Mutating a minibinder against a bacterial nucleotidyltransferase domain-containing protein

Target sequence: MKSQVKGAEKVPKIALDALTQILRHVQPERVILFGSWARGEAGPDSDLDLLVVLPFEGPRHQVAITLLMALADLPVPKDLIVLRPEEWERDKNLPGTVAYPAAHEGVVIYAT

Starting binder, 88 residues: MELSREQRERAREALEVMREILREMEELGLASREELAEYWELVSAMTFADARSDGGKKRFLKFSQRYAPKDPSLKRKYKKLLELMPGI

Structure prediction before any mutation:
């Protein structure tokens, strides 16, 4: 069952732990949980799927490394998507983009 | 499309780091014999292809990510793999 969560009580603890680490390293505009954890269907080996929207200059891959290393001690597999705000706005309603599943099936766990 | 000289060198470095990760996991007693054999075969296949397979690289990164919390050296090598394989 998909849940649109506005408070912490319905967001999995592992996702809140991830959010805490992300916020210690960057100042995102939005963090979205999607995939099996967002649907309440996650098993022990399910990937934690996160999309992080923030302004950044330079290579996306460097931002991704920073965030993946911030999450390295979390005991689950992780998939991380990093988008600039303009990429999020462009893609969130376009099927086939990496943003679309997060925008339509995800749970916003942080927004400014 | 052919890899550049720099891309081939990075691919060889990544394969060396992958082998180091597997050896360290064996020394530390992490992962089952079956899992280690699976990933030794994966590294062997990628050695033939100079680590050009994005699927193989992603599979190894997930494996490394899973064990990075278990040991600081494995965590450092996970970071090194991320640096050597941009676009994954």
């Amino acid at each position: 069952m998909k849940s649109q969560v506005k408070g912490a009580e319905k967001v999995p603890k592992i996702a809140l732990d991830a959010l805490t680490q992300i916020l210690r390293h960057v100042q995102p505009e939005r963090v979205i949980l999607f995939g099996s954890w967002a649907r309440g269907e996650a098993g022990p080996d399910s990937d934690l799927d996160l999309l992080v929207v923030l302004p950044f200059e330079g290579p996306r891959h460097q931002v991704a490394i920073t965030l993946l290393m911030a999450l390295a001690d979390l005991p689950v597999p992780k998939d991380l998507i990093v988008l600039r705000p303009e990429e999020w706005e462009r893609d969130k309603n376009l099927p086939g983009t990496v943003a679309y599943p997060a925008a339509h099936e995800g749970v916003v766990i942080y927004a400014t | 499309m052919e890899l550049s000289r720099e891309q081939r060198e990075r691919a060889r470095e990544a394969l060396e780091v992958m082998r180091e990760i597997l050896r360290e996991m064996e020394e530390l007693g992490l992962a089952s014999r079956e899992e280690l054999a699976e990933y030794w075969e994966l590294v062997s296949a990628m050695t033939f292809a100079d680590a050009r397979s994005d699927g193989g690289k992603k599979r190894f990164l997930k494996f490394s990510q899973r064990y990075a919390p278990k040991d600081p050296s494995l965590k450092r090598k996970y970071k090194k793999l991320l640096e050597l394989m941009p676009g994954i």

The site on the target combines a largely hydrophobic helical surface (H61, I65, L68 and M69) with loop and strand residues that include the acidic D47, D73 and D79. The starting binder lays helix 4 against the helical surface and helix 3 along the loops and strand. All structures and outcomes here come from computational prediction, and none has been measured in an experiment.

The first mutant changes Y to M at position 78, in binder helix 4, where the tyrosine rests against target M69. The predicted effect is strongly negative, and the binder can no longer be placed confidently on the target. Methionine is also hydrophobic, so the ring's shape and rigidity may be what matters.

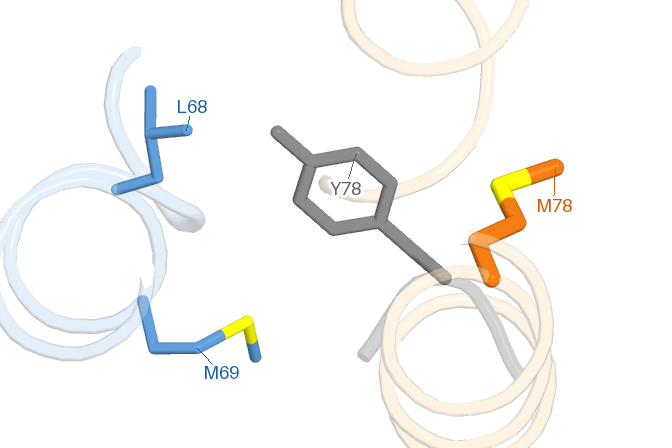
Y to M at position 78, overlaid on the earlier pose, with the old side chain gray, the new one orange and target L68 and M69 blue. Dashes in these pictures mark polar contacts in a single prediction; a bond that most other predictions lack is treated as absent in the text.

Again from the start, a mutant combines S to N at position 53, P to G at position 69, G to E at position 87 and I to V at position 88. Binder P69, in helix 3, lies against target D73. The others sit in loops, and only G87 grazes the target, at H61. This mutant outperforms the start in silico and becomes the best design so far, with all four mutations carried forward. Binder G69 only brushes target A72 and D73, the other new residues make no lasting contact, and binder R66 gains packing against target V76. Removing the proline may let helix 3 settle against the target loop, although that mutation is not tested alone.

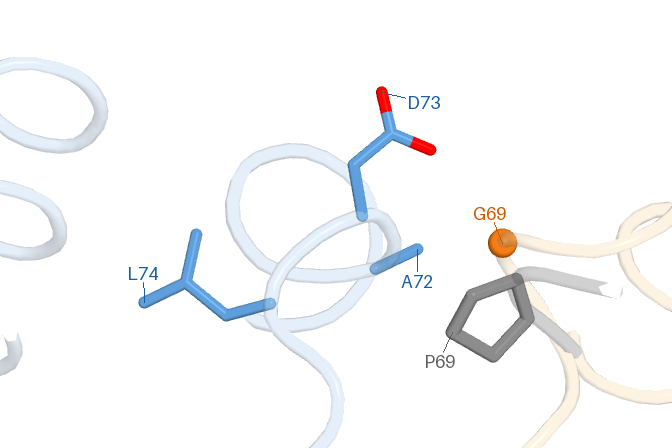
P to G at position 69, beside target A72, D73 and L74.

The next mutation is K to I at position 62, in helix 3. The lysine forms salt bridges with target D47 and D79 and lies against D47 and P77. The mutant underperforms the best design so far by a wide margin in silico, with no reliable binding geometry. A short, uncharged side chain cannot bridge two aspartates, which probably explains the loss.

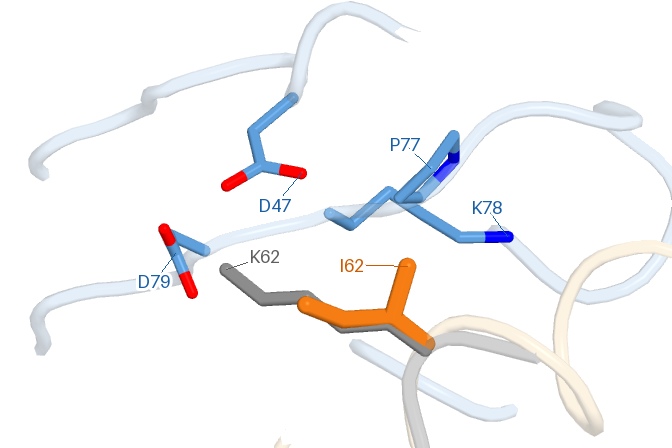
K to I at position 62, overlaid on the earlier pose near target D47, P77 and D79.

In helix 4, L to F at position 82 replaces a leucine that packs against target I65 and L68 and hydrogen-bonds through its backbone to target H61. The predicted effect is large and negative. Phenylalanine still meets I65 and L68, but the hydrogen bond disappears, as does a salt bridge from binder K58 to target D79. The bulkier ring may shift the binder enough to disturb both.

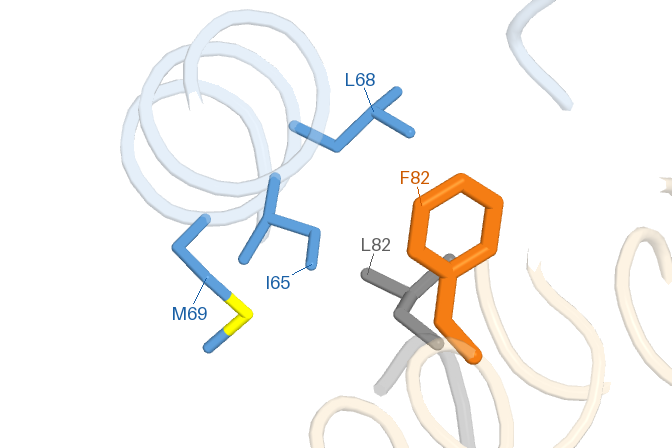
L to F at position 82, with target I65, L68 and M69.

One helical turn away, K to Y at position 79 alters a residue lying across target I65 and M69. This mutant underperforms badly in silico, and its placement is uncertain. Lysine's flexible hydrocarbon stem may fit this hydrophobic surface in a way that a rigid ring cannot.

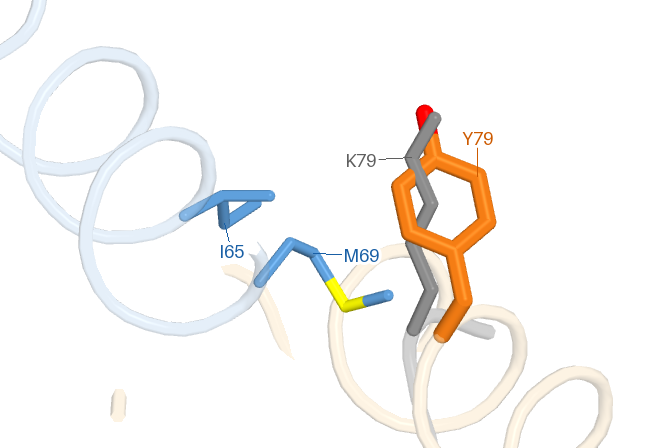
K to Y at position 79, beside target I65 and M69.

Another mutant carries K to N at position 58, K to E at position 62, R to K at position 66 and P to I at position 86. Both original lysines pair with target D79, and K62 also with D47. Binder R66 covers target V76 and P77, while P86 meets target H61. The predicted effect is strongly negative, and no dependable complex emerges. Putting glutamate beside two aspartates is a plausible cause, though the other mutations may contribute.

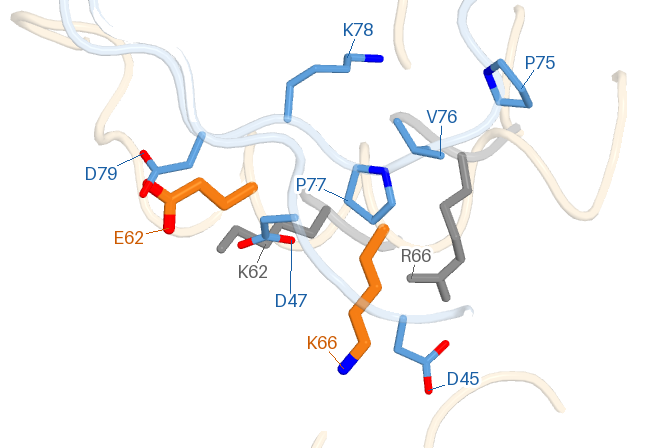
K to E at position 62 and R to K at position 66, near target D47, V76, P77 and D79.

Next come K to H at position 58, K to L at position 75, L to F at position 82 and P to S at position 86. Binder K58 and K75 form salt bridges with target D79 and D73 respectively, and K75 also lies on target M69 and A72. Binder L82 contacts target H61, I65 and L68, with P86 also on H61. In silico the combination greatly underperforms, leaving its contacts unresolved. It removes two charge partners and repeats a phenylalanine that is harmful alone, so several losses may add up.

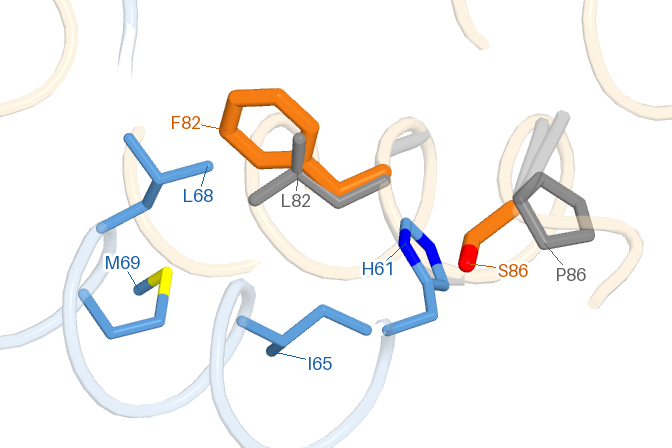
L to F at position 82 and P to S at position 86, overlaid on the earlier pose near target H61, I65 and L68.

A further mutant has Q to W at position 65, G to Y at position 69, M to H at position 85 and P to N at position 86. Binder Q65 hydrogen-bonds to the backbone of target K78 and packs against P77 and K78. Binder G69 skims target A72 and D73, while M85 grazes target H61 and P86 rests on it. The predicted effect is sharply negative, with no trustworthy pose. Two large aromatics may crowd helix 3 away from the target.

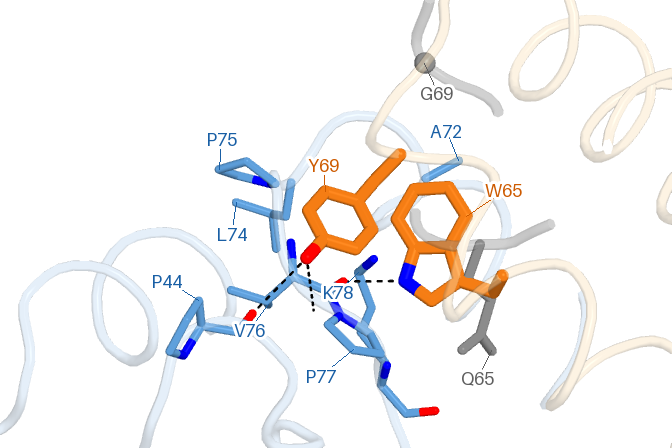
Q to W at position 65 and G to Y at position 69, with target A72, P77 and K78.

Within helix 3, one mutant joins K to A at position 62, Q to K at position 65, R to E at position 66 and G to A at position 69. In that order, the original residues engage the target's D47 and D79, its K78 backbone, its V76 and P77, and, lightly, its A72 and D73. The mutant underperforms heavily in silico and has no well-defined position on the target. Losing the lysine's salt bridges while adding a glutamate near an acidic surface could account for this.

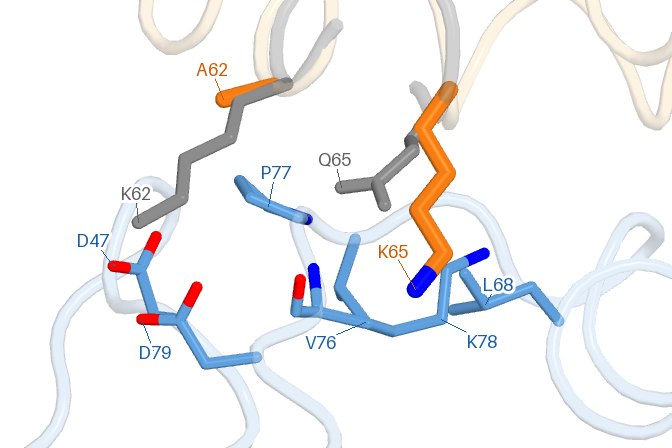
Q to K at position 65 and K to A at position 62, overlaid on the earlier pose near target D47, K78 and D79.

The following set is K to Y at position 62, R to W at position 66, G to S at position 69 and K to M at position 75. The lysines pair with target D47, D79 and D73, the arginine lies on V76 and P77, and the glycine brushes A72 and D73. A large negative effect is predicted, and the complex is uncertain. The removal of three positive charges probably suits this aspartate-rich site poorly.

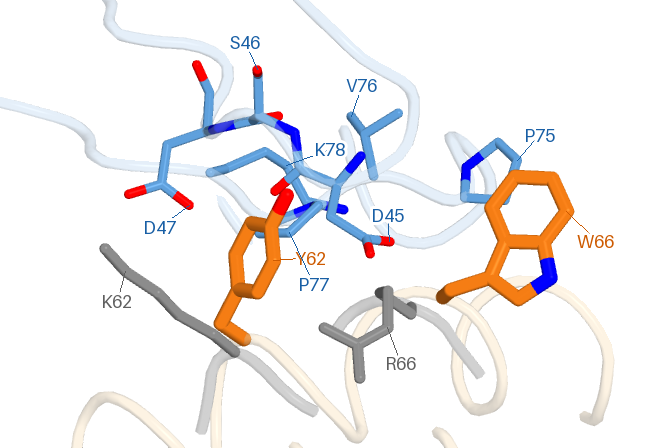
K to Y at position 62 and R to W at position 66, overlaid on the earlier pose near target D47, V76 and P77.

On its own, Q to F at position 65 replaces the glutamine that packs against target P77 and K78 and bonds to the K78 backbone. The mutant underperforms severely in silico, without a reliable pose. Phenylalanine has no side-chain hydrogen-bonding group, suggesting that this spot needs glutamine's amide, its slimmer shape, or both.

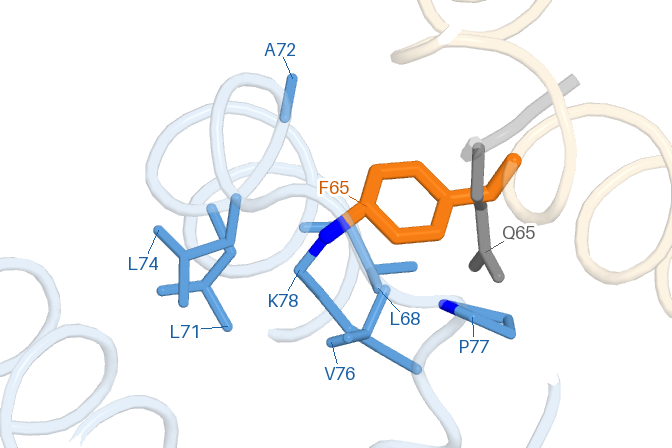
Q to F at position 65, among target L68, V76, P77 and K78.

With L to P at position 82, the mutation again falls on the leucine that contacts target H61, I65 and L68. The predicted effect is strongly negative, and the new contacts cannot be assigned. Proline lacks a backbone amide hydrogen and leucine's reach, so it may both distort helix 4 and leave the hydrophobic patch uncovered.

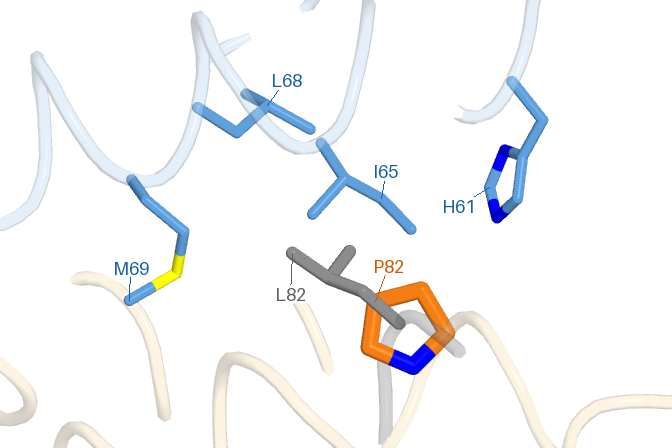
L to P at position 82, overlaid on the earlier pose near target H61, I65 and L68.

Another combination is R to F at position 66, A to M at position 68, G to F at position 69 and Y to W at position 78. Binder R66 lies on target V76 and P77, A68 and G69 both graze target A72, and Y78 meets target M69. This mutant underperforms by a large margin in silico and cannot be placed with confidence. Overcrowding is a reasonable guess, though no single mutation can be blamed.

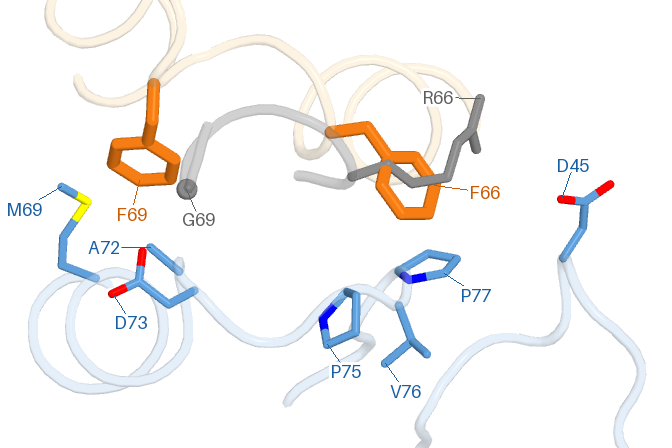
R to F at position 66 and G to F at position 69, with target A72, D73, V76 and P77.

Then come Q to E at position 65, R to V at position 66, L to D at position 82 and M to N at position 85. Binder Q65 and R66 together cover target V76 to K78, L82 contacts target H61, I65 and L68, and M85 skims H61. The predicted effect is large and negative, with the pose left uncertain. Aspartate probably suits the hydrophobic patch poorly, and glutamate cannot donate glutamine's hydrogen bond, but neither is tested alone.

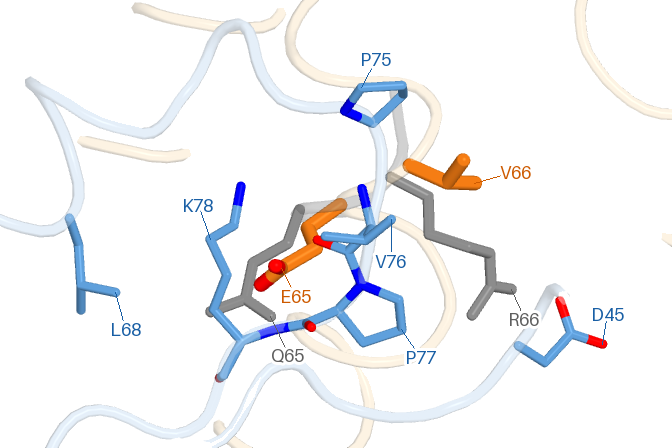
Q to E at position 65 and R to V at position 66, overlaid on the earlier pose near target V76, P77 and K78.

The next mutant makes R to K at position 23 and E to R at position 24 in helix 1, plus K to F at position 57 and G to Q at position 69 in helix 3. Of these, only G69 keeps even a light contact, with target A72 and D73. The predicted effect is very negative, and the binding geometry is unclear. Lost contacts do little to explain it; glutamine may not fit, or the binder's fold may suffer.

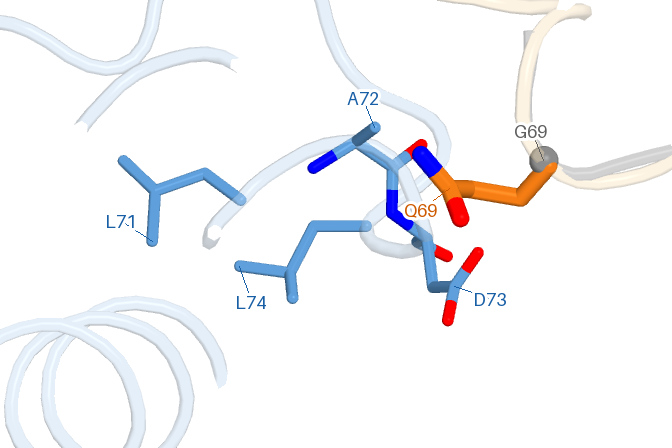
G to Q at position 69, overlaid on the earlier pose near target A72 and D73.

A different set has K to L at position 62, A to T at position 68, G to S at position 69 and K to R at position 75. Binder K62 bridges target D47 and D79, K75 pairs with target D73, and both small residues brush target A72. It underperforms greatly in silico, yielding no dependable complex. Arginine preserves the charge at 75, so the loss of K62 is the likeliest suspect.

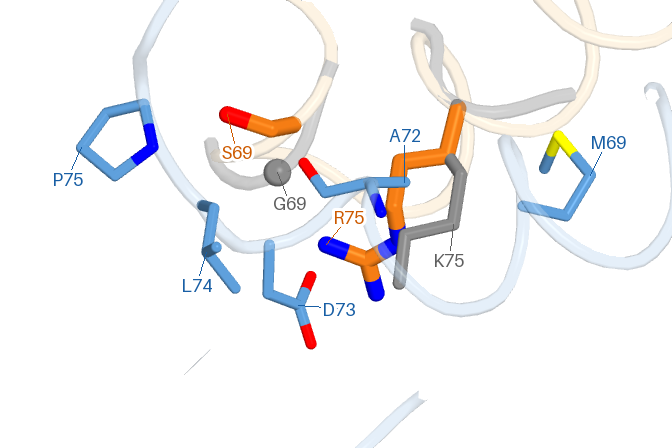
K to R at position 75 and G to S at position 69, overlaid on the earlier pose near target M69, A72 and D73.

In helix 4, K to L at position 77 replaces a lysine with no lasting target contact. The predicted effect is positive, and the mutation is carried forward into the new best design so far. Leucine does not engage the target either, but neighboring binder Y78 gains packing against target A72. The benefit is probably indirect, perhaps through a steadier helix 4.

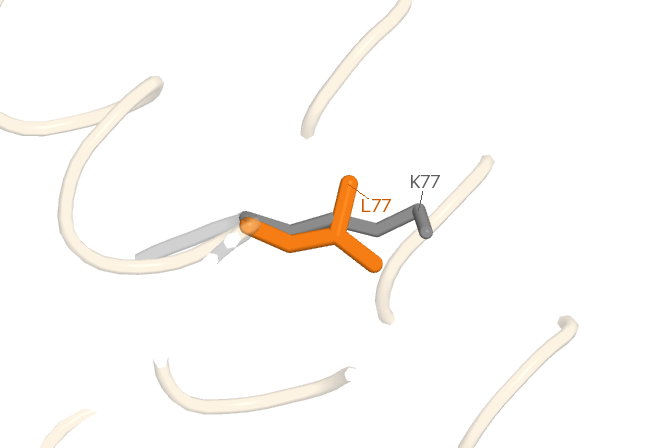
K to L at position 77, with no target residue close enough to be drawn.

On that background, a mutant combines R to K at position 66, K to A at position 75, L to F at position 82 and E to D at position 83. Binder R66 spans target P75 to P77, and K75 meets target M69, A72 and D73. Binder L82 contacts target H61, I65 and L68, while E83 grazes the first two. The mutant underperforms by far in silico, its contacts unresolved. The phenylalanine and the lost salt bridge to D73 may both contribute.

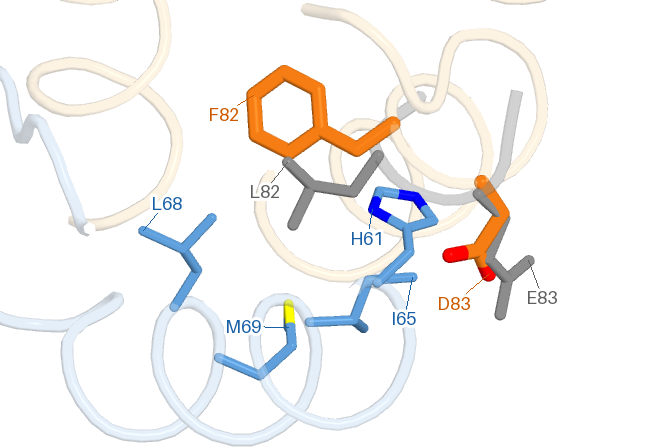
L to F at position 82 and E to D at position 83, overlaid on the earlier pose near target H61, I65 and L68.

The best design overall carries N53, G69, L77, E87 and V88. It far outperforms the start in silico, and its confidently predicted interface includes a hydrogen bond between the backbones of binder G69 and target A72.

Final binder: MELSREQRERAREALEVMREILREMEELGLASREELAEYWELVSAMTFADARNDGGKKRFLKFSQRYAGKDPSLKRLYKKLLELMPEV

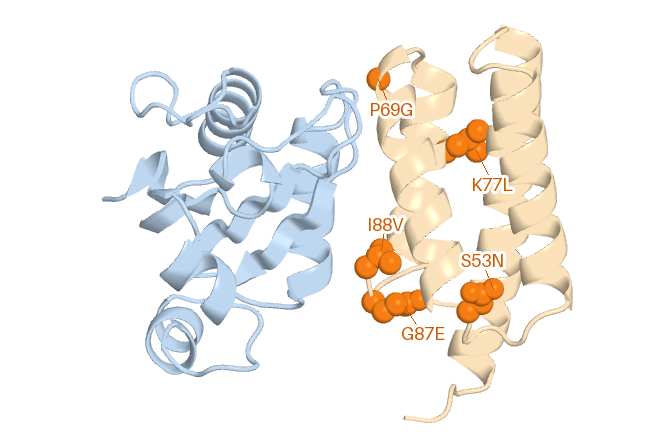
The whole final complex, with the target pale blue, the binder pale orange and the side chains that differ from the start as orange spheres.

The predictions favor lysines facing the target's aspartates: binder K62 between D47 and D79, K58 at D79 and K75 at D73. Along helix 3 they favor glutamine at 65 to bond with the target K78 backbone, arginine at 66 across target P75 to P77, and glycine at 69. Against the target helix they favor tyrosine at 78, a flexible lysine at 79, leucine at 82 and proline at 86, with leucine at 77 helping from outside the interface. Positions 58, 66, 69, 75 and 86 change only in combinations, so their preferences are less certain. The predictions argue against removing the charge at 62, placing aromatics at 65, 79 or 82, trading the ring at 78 for methionine, or putting proline at 82.